Minibinder edits against a Chrysiogenaceae dTTP/UTP pyrophosphatase

A methionine on a helix, with polar residues around it and a hydrophobic stretch of strand nearby, marked the site on the target, a dTTP/UTP pyrophosphatase from Chrysiogenaceae. Every structure and effect here came from computation, and none was confirmed by experiment.

Target sequence: MSLVLASASPRRSELLRTFGIPFVIRPPHVDECLDESDPMQLVTRLGEMKARAVVLPADQWIIAADTIVTIDDIILGKPRDREENRQMLQMLSGRAHRVYGGIALLNAPLNQIFLHAVCTSVRFRKLTTAMVDNYVASADGLDKAGGYGIQGSGAVLVESIDGCYDNVVGLSRSHLYQMMAAQGFFEGKAEA

Starting binder, 84 residues: MRREFERARRLARRKNAFRESRNGRAVYLAAMDEETGLDLIAWAKREGDRVRANVRVLRDGELIREEEATYRPDERASIEELLR

Co-folded model of the target and the binder:
């Protein structure tokens, strides 16, 4: 029973590490150009693609995830540069947006995959030019969908959330735990 | 065309800053104009063989002006038409 995290995200590895199950990190190489307009379908399909793109010997479970941010039904990815990061924050300022997280759990030996998608609503406070400039200068958002992270310095951008906080960070532990528990990962420990 | 709208439009064109959505189905632009205190949010989306474009001008988070139309041109041309 080997566990692989198919993600280069440090946030996802930190979240997964709290489960206390040893795992290896194997970032996938995936062409993420999918022509899909439904954010739930997009994030689910990308999660699956990432899980299946890991080329390893058999006998492993693979966890993959994808995160997208939407506003005005526009799907925001990672900013390509600081100016795009600035524009993303300006799009989000003073309004609510949605964060979709796709989770894939693949039993590689059996070629059996389990998929789930999580949606969380996030409201930004109205941002001043100074808040935007300071956050963009930090570069904290360059590797994050929507151009921001809710942890650390990005916490001041967020007024409130409705849904799963971990989903906004990058991987919903609540939903992942349920998926893994259904496969017996925690059997024999906390029997209720 | 209002003076505030003209300033926001000019700022957006100077930035040359249209960005693509992750799935390639939309382009967008957002800008703040410190001189006027206006925020500009614009987008255009492909919907089949047509493009739907939207431009919003806000002051202090309140919508002042919104225009939306459907075109056949590409996303950027559609936003530029609405900004005209």
């Amino acid at each position: 029973m080997s566990l692989v995290l198919a993600s280069a995200s440090p946030r996802r590895s930190e979240l997964l590490r709290t489960f206390g199950i040893p795992f290896v990190i194997r970032p996938p190489h995936v062409d993420e150009c999918l022509d899909e307009s439904d954010p739930m379908q997009l994030v689910t399909r990308l999660g699956e693609m990432k899980a299946r793109a890991v080329v390893l010997p058999a006998d492993q479970w693979i966890i993959a995830a994808d995160t997208i941010v939407t506003i005005d039904d526009i799907i925001l990815g990672k900013p390509r540069d600081r100016e795009e990061n600035r524009q993303m924050l300006q799009m989000l300022s003073g309004r609510a947006h949605r964060v979709y997280g796709g989770i894939a759990l693949l039993n590689a030996p059996l070629n059996q995959i389990f998929l789930h998608a999580v949606c969380t609503s996030v409201r930004f406070r109205k941002l001043t030019t100074a808040m935007v400039d300071n956050y963009v200068a930090s570069a904290d958002g360059l590797d994050k969908a929507g151009g921001y992270g809710i942890q650390g310095s990005g916490a001041v951008l967020v007024e409130s959330i409705d849904g799963c906080y971990d989903n906004v960070v990058g991987l919903s532990r609540s939903h992942l735990y349920q998926m893994m528990a259904a496969q017996g990962f925690f059997e024999g420990k906390a029997e209720a | 065309m209002r003076r505030e709208f003209e300033r926001a439009r000019r700022l957006a064109r100077r930035k040359n800053a249209f960005r693509e959505s992750r799935n390639g189905r939309a382009v967008y632009l957002a800008a703040m104009d410190e001189e006027t205190g206006l925020d500009l949010i614009a987008w255009a989306k492909r919907e089949g063989d047509r493009v739907r474009a939207n431009v919003r001008v806000l002051r202090d988070g309140e919508l002042i002006r919104e225009e939306e139309a459907t075109y056949r041109p590409d996303e950027r041309a559609s936003i530029e038409e609405l900004l005209r």

Each variant was made from the working design, the best up to that point, and compared with it. Edits always refer to the binder.

The first variant was E20D+Y28S+E34S+K45R. Binder Y28 had packed on target I74, L76 and M91 and hydrogen-bonded to E84, while E20, E34 and K45 met target R80, T129 and D72 to I74, respectively. For binding to the target, the set was predicted to be highly detrimental. No reliable pose emerged. Losing the aromatic ring was a plausible cause, though it was not tested separately.

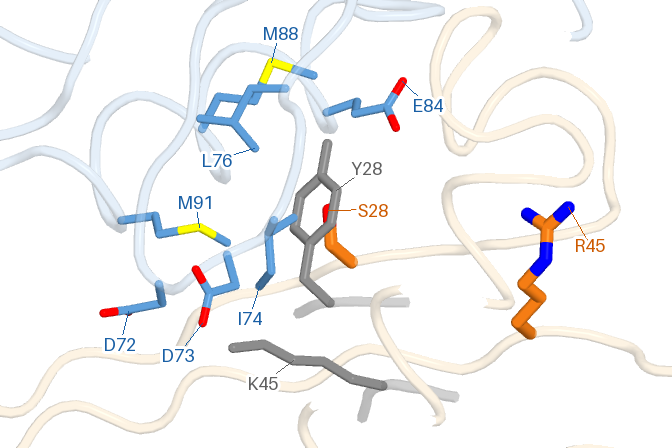
Y28S and K45R near target D72, I74, L76 and M91, with old side chains in gray, new ones in orange and target residues in blue. These views use one predicted model apiece and draw its polar contacts as dashes; the text counts only contacts that most of the models share.

In R19M+A30L+A31D+I41G, binder R19 had formed a salt bridge with target D81, and A30 had sat against target Q87, Q90 and M91. A31 and I41 had only grazed the surface. Once these edits were made, the modeled interaction was badly undermined. The binder could not be placed with confidence, and any of the edits might have contributed.

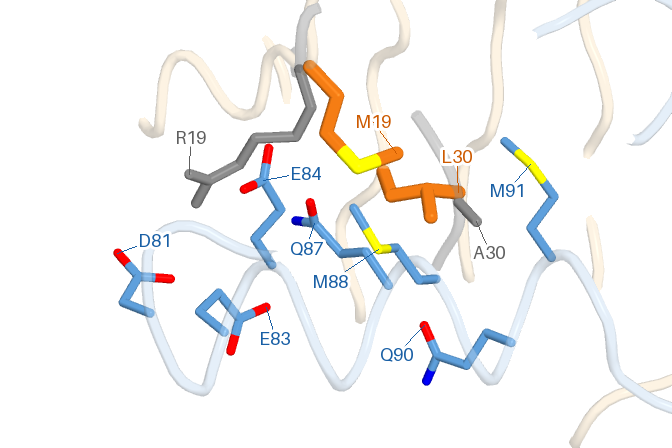
R19M and A30L near target D81, E84, Q87, Q90 and M91.

R19K+R25Y+I41Q+K45M changed the binder arginines paired with target D81 and D35, the lightly touching I41, and K45, which had bonded to the backbone of target D72. When modeled, it appeared to impair binding severely. The pose was uncertain. Tyrosine and methionine each removed a positive charge near target aspartates, which may have mattered.

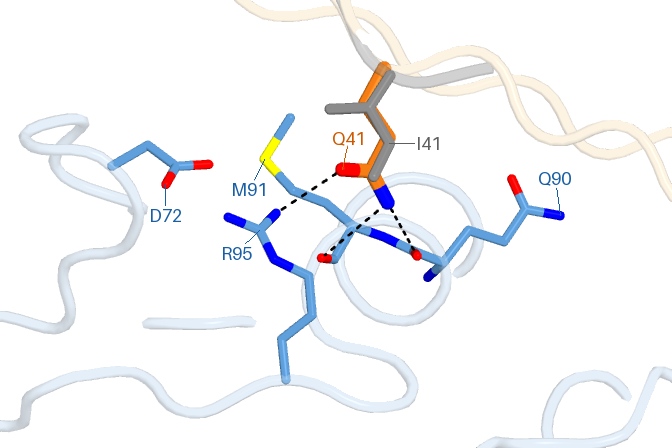
I41Q near target D72, Q90, M91 and R95.

A30L was then tried alone. The alanine had packed on the target helix, its backbone hydrogen-bonded to target Q87. For binding, the edit was computed to be strongly detrimental. No dependable pose remained, suggesting that leucine did not fit where strand and helix came so close. This edit could by itself have accounted for the earlier result that included it.

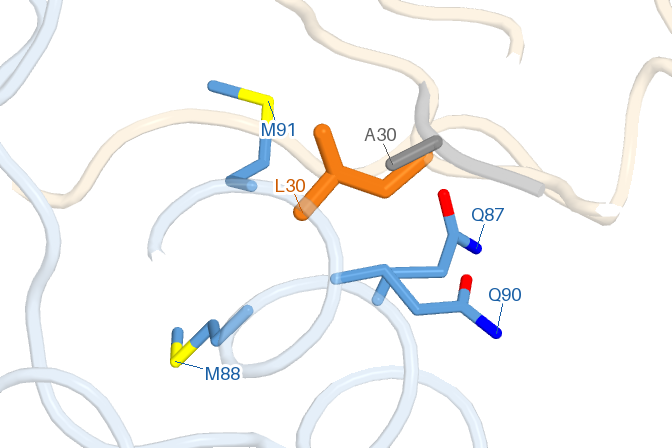
A30L, laid onto the earlier design's pose, with target Q87, M88, Q90 and M91.

In A17E+R25E+A26Q+A31R, the old binder residues had supplied, in order, a backbone bond to target Q87, the salt bridge to D35, packing on I74 and a faint contact with Q90. With these edits, the predicted interaction was weakened. Q26 gained a bond to the backbone of target I75, but E17 barely reached Q87, E25 had no steady partner, and binder R22 lost its hold on target I75 and G77. Placing an acid near D35 was probably part of the cost.

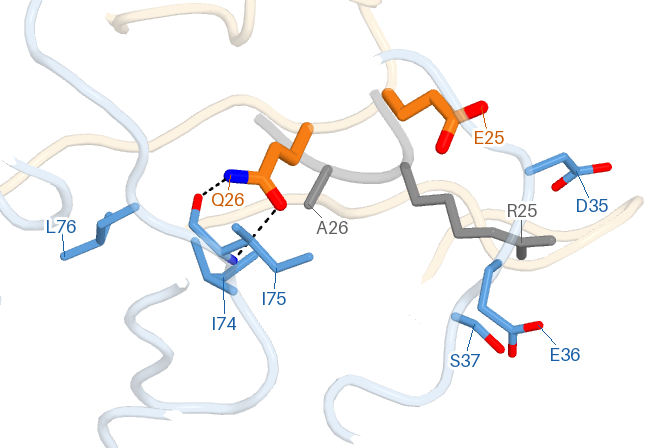
A26Q and R25E near target D35, S37, I74 and I75.

R25L+W43F replaced the same partner of target D35 and a tryptophan lying on target D72 and I74. The modeled pair appeared to impair binding greatly. It gave no trustworthy pose. Leucine could not form the salt bridge and phenylalanine offered less surface, so either might have been responsible.

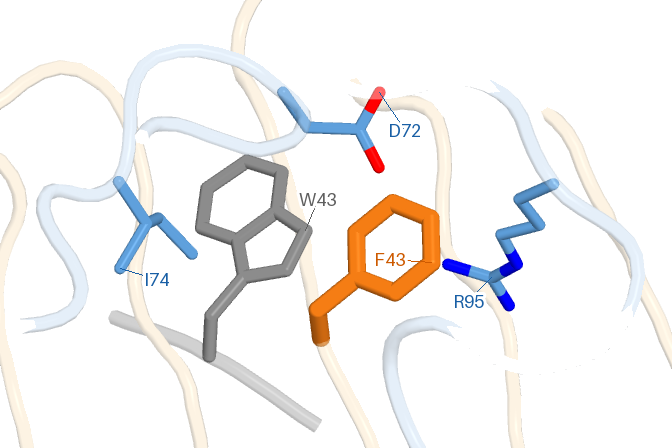
W43F near target D72, I74 and R95.

K15Y changed a binder helix residue with no steady target contact. For binding, it was predicted to be about neutral. The tyrosine found no partner either, as expected outside the interface, and the edit was not kept.

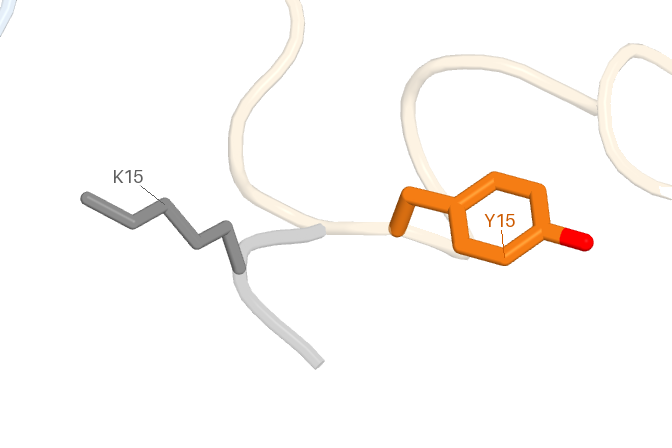
K15Y, with the old binder laid onto the new pose and no target residue close enough to draw.

D39Q replaced an aspartate that had formed a salt bridge with target K126. Once it was made, the computed interaction was strengthened, and the variant became the working design. Q39 hydrogen-bonded to the backbone of target Q90 and S93, while binder E20 lost its bond to target R80. An amide can donate hydrogen bonds where a carboxylate cannot, and anchoring to the backbone was apparently worth more than the charge pair.

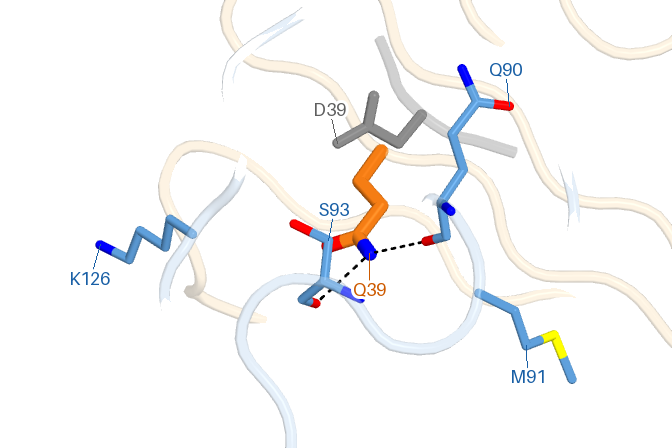
D39Q near target Q90, M91, S93 and K126.

A31G removed a methyl group from a residue that had only brushed target Q90. In the model, it appeared to leave binding essentially unaffected. Glycine brushed Q90 too, suggesting that the methyl added little. Binder E20 regained its bond to target R80 to no clear benefit, and the working design stayed as it was.

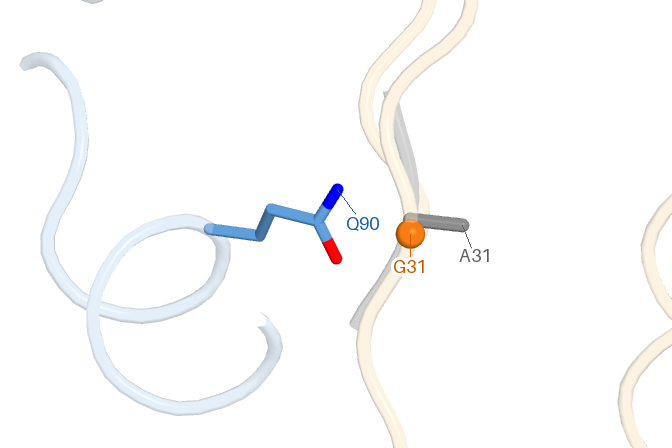
A31G beside target Q90.

In R25Y+D60W, binder R25 had paired with target D35 and packed on S37, and D60 had barely reached target K126. For binding, the pair was predicted to be very detrimental. No convincing pose was found. Every variant replacing R25 had lost ground, which pointed to its salt bridge, although R25 was never edited alone.

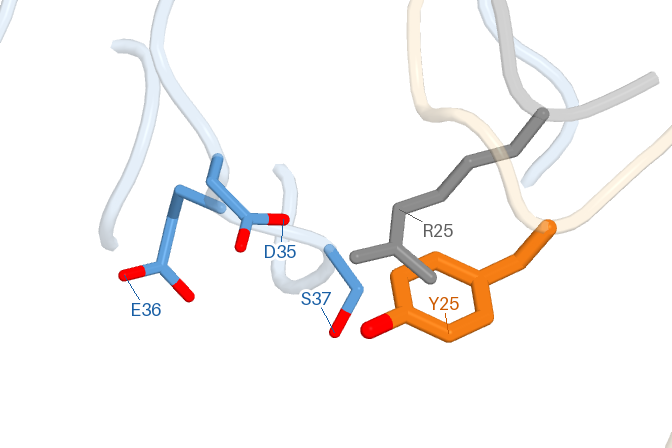
R25Y near target D35, E36 and S37.

Y28W+Y71L changed the tyrosine on target I74, L76, M91 and E84, along with one that had no steady target contact. After these edits, the predicted interaction was stronger, and both entered the working design. W28 gave up the hydrogen bond to target E84 but kept the hydrophobic contacts and added Q87 and M88. Since L71 made no steady contact, the larger ring was the likelier source of the gain.

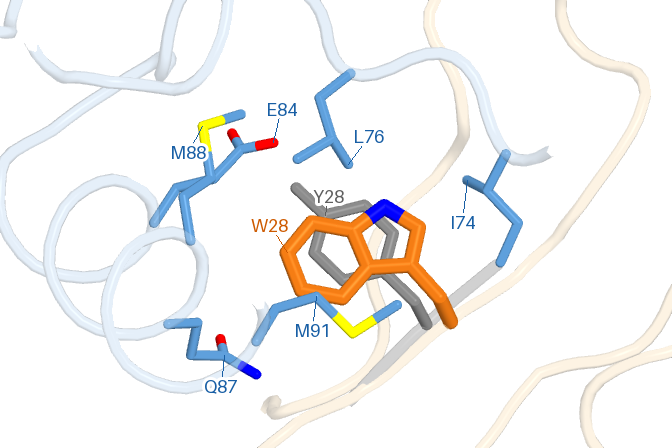
Y28W among target I74, L76, E84, Q87, M88 and M91.

N16Q+A17E+E34F+W43H altered two binder residues at target Q87, a glutamate hydrogen-bonded to target T129, and the tryptophan on target D72 and I74. When modeled, the set appeared to impair binding sharply. F34 spread over target Q90, L127, T128, T129 and V132, but the hydrogen bonds from positions 17 and 34 disappeared and H43 touched only I74. The added packing seemingly could not offset those losses.

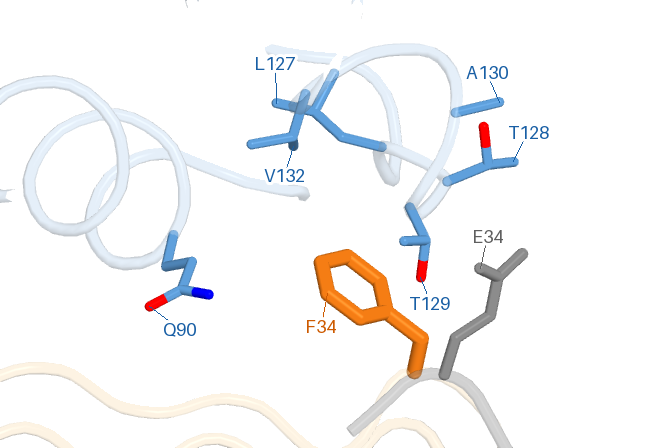
E34F near target Q90, L127, T128, T129 and V132.

In R22K+A30I+R56Y+D60N, binder R22 had formed salt bridges with target E32 and D66 and hydrogen bonds with the backbone of T67 and I75. A30 had lain against the target helix, and R56 and D60 had paired with target D72 and K126. For binding, the set was computed to be severely detrimental. The pose could not be resolved. Lysine lacks arginine's broad hydrogen-bonding head, but crowding at position 30 or the lost charge pairs could also have explained this.

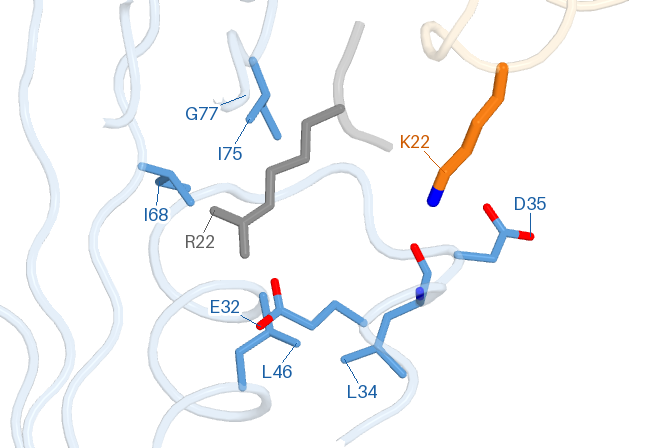
R22K, laid onto the earlier design's pose, near target E32, D35, I68, I75 and G77.

In A26V+I41T+L58Y+P73G, binder A26 had packed on target I74 and I41 on target M91 and R95, while L58 and P73 had no steady contacts. Once these edits were made, the modeled interaction was strengthened, and all were carried forward. Y58 packed on target R95 and hydrogen-bonded to it, T41 kept only M91, V26 barely touched the target, and G73 stayed clear. The shorter threonine may have made room for the tyrosine, but no edit was isolated.

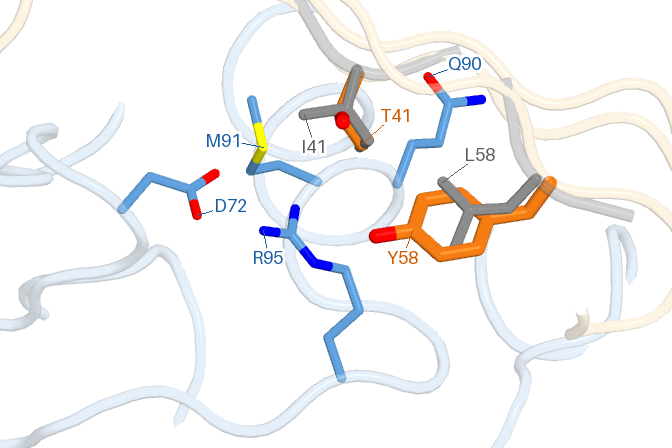
I41T and L58Y near target D72, Q90, M91 and R95.

A17L+A30G changed two alanines whose backbones had bonded to target Q87, with A30 also packing on Q90 and M91. The modeled pair appeared to impair binding heavily. Both bonds survived and L17 packed on Q87, but G30 lost the alanine's packing, and binder R22 let go of target D66 and the backbone of T67 and I75. Taken with A30L, this suggested that a methyl group was the size that suited position 30.

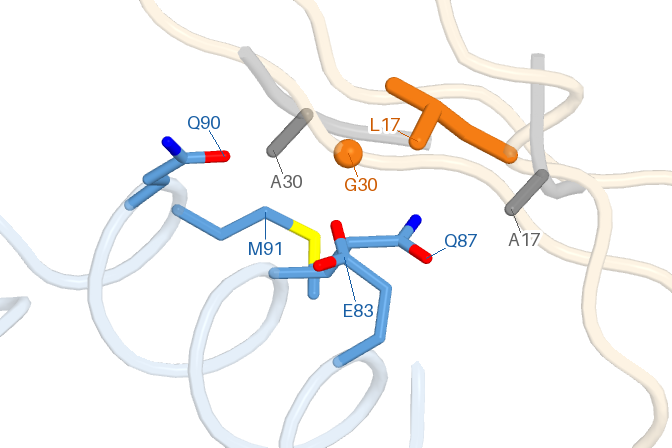
A30G and A17L near target E83, Q87, Q90 and M91.

W28A+M32F+Q39R+D60N replaced the tryptophan on the target's hydrophobic patch, a methionine on target Q90, the glutamine bonded to the target backbone, and an aspartate grazing target K126. For binding, it was predicted to be highly detrimental. No credible pose was obtained. As with Y28S, a small residue would probably have left the patch uncovered, though the other edits may have added to the damage.

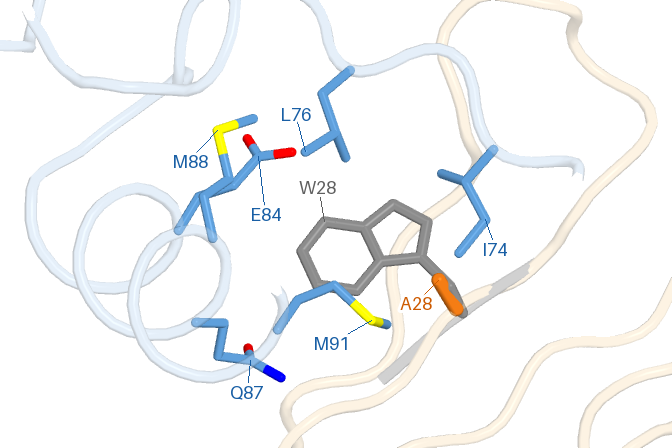
W28A, laid onto the earlier design's pose, with target I74, L76, Q87, M88 and M91.

E20R reversed the charge of a residue that had barely touched target E84. Once it was made, the predicted interaction remained about as in the working design. R20 also only skimmed E84, apparently too loosely for charge to matter, and the edit was not adopted.

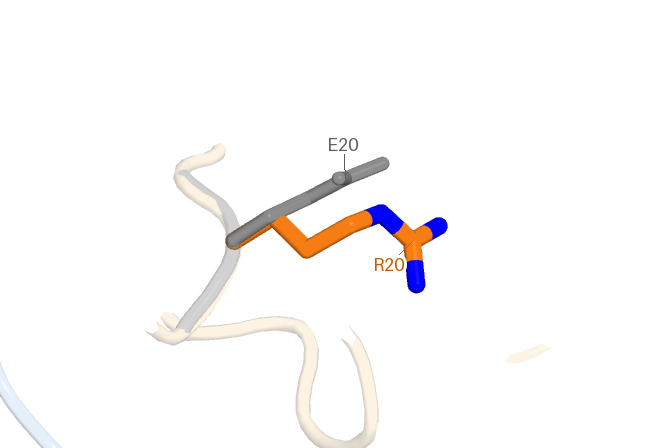
E20R, with no target residue close enough to draw.

In A17G+R19I+A31E+A42I, binder A17 and R19 had hydrogen-bonded to target Q87, R19 had also packed on E84, and A31 and A42 had grazed target Q90 and M91. In the model, the set appeared to impair binding greatly. I19 packed on target E84, Q87 and M88, but both hydrogen bonds were lost and the pose shifted, taking binder R25 off target D35 and W28 off target I74. The polar contacts with Q87 may have helped hold the binder in register.

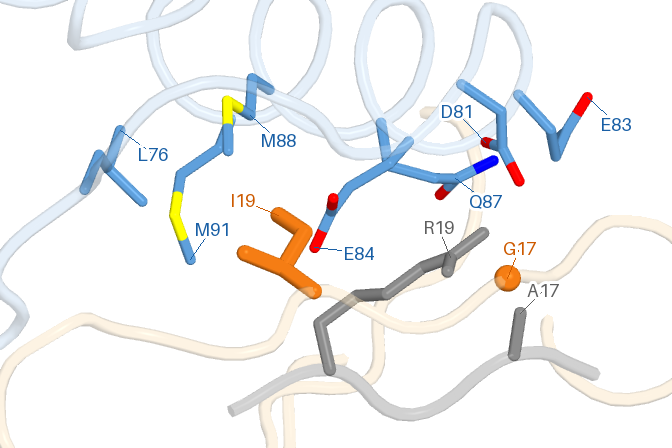
R19I and A17G near target D81, E84, Q87 and M88.

The best design overall carried A26V+Y28W+D39Q+I41T+L58Y+Y71L+P73G. It was predicted to bind far better than the start, with a confidently modeled interface.

Final sequence: MRREFERARRLARRKNAFRESRNGRVVWLAAMDEETGLQLTAWAKREGDRVRANVRVYRDGELIREEEATLRGDERASIEELLR

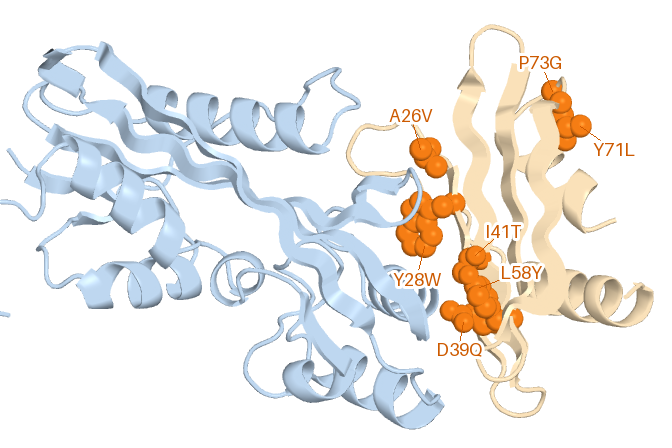
The final complex, with the target in pale blue, the binder in pale orange and side chains that differ from the start as orange spheres.

For this target, the predictions favored a large aromatic at binder position 28, preferably tryptophan, over target I74, L76, M88 and M91, with alanine at 30 against the helix. They favored glutamine at 39 for the backbone of target Q90 and S93. The best design also held arginines at 22 and 25 for target E32, D66 and D35, hydrogen bonds from A17 and R19 to target Q87 and from E34 to target T129, W43 on target I74, and Y58 on target R95, although the evidence for these came from combined edits.

The predictions disfavored bulk at position 30 most directly. Less certainly, they argued against glycine there, small residues at 28, removing the loop arginines, and trading hydrogen bonds for hydrophobic packing at 19 or 34. Single edits at 15, 20 and 31 made little predicted difference.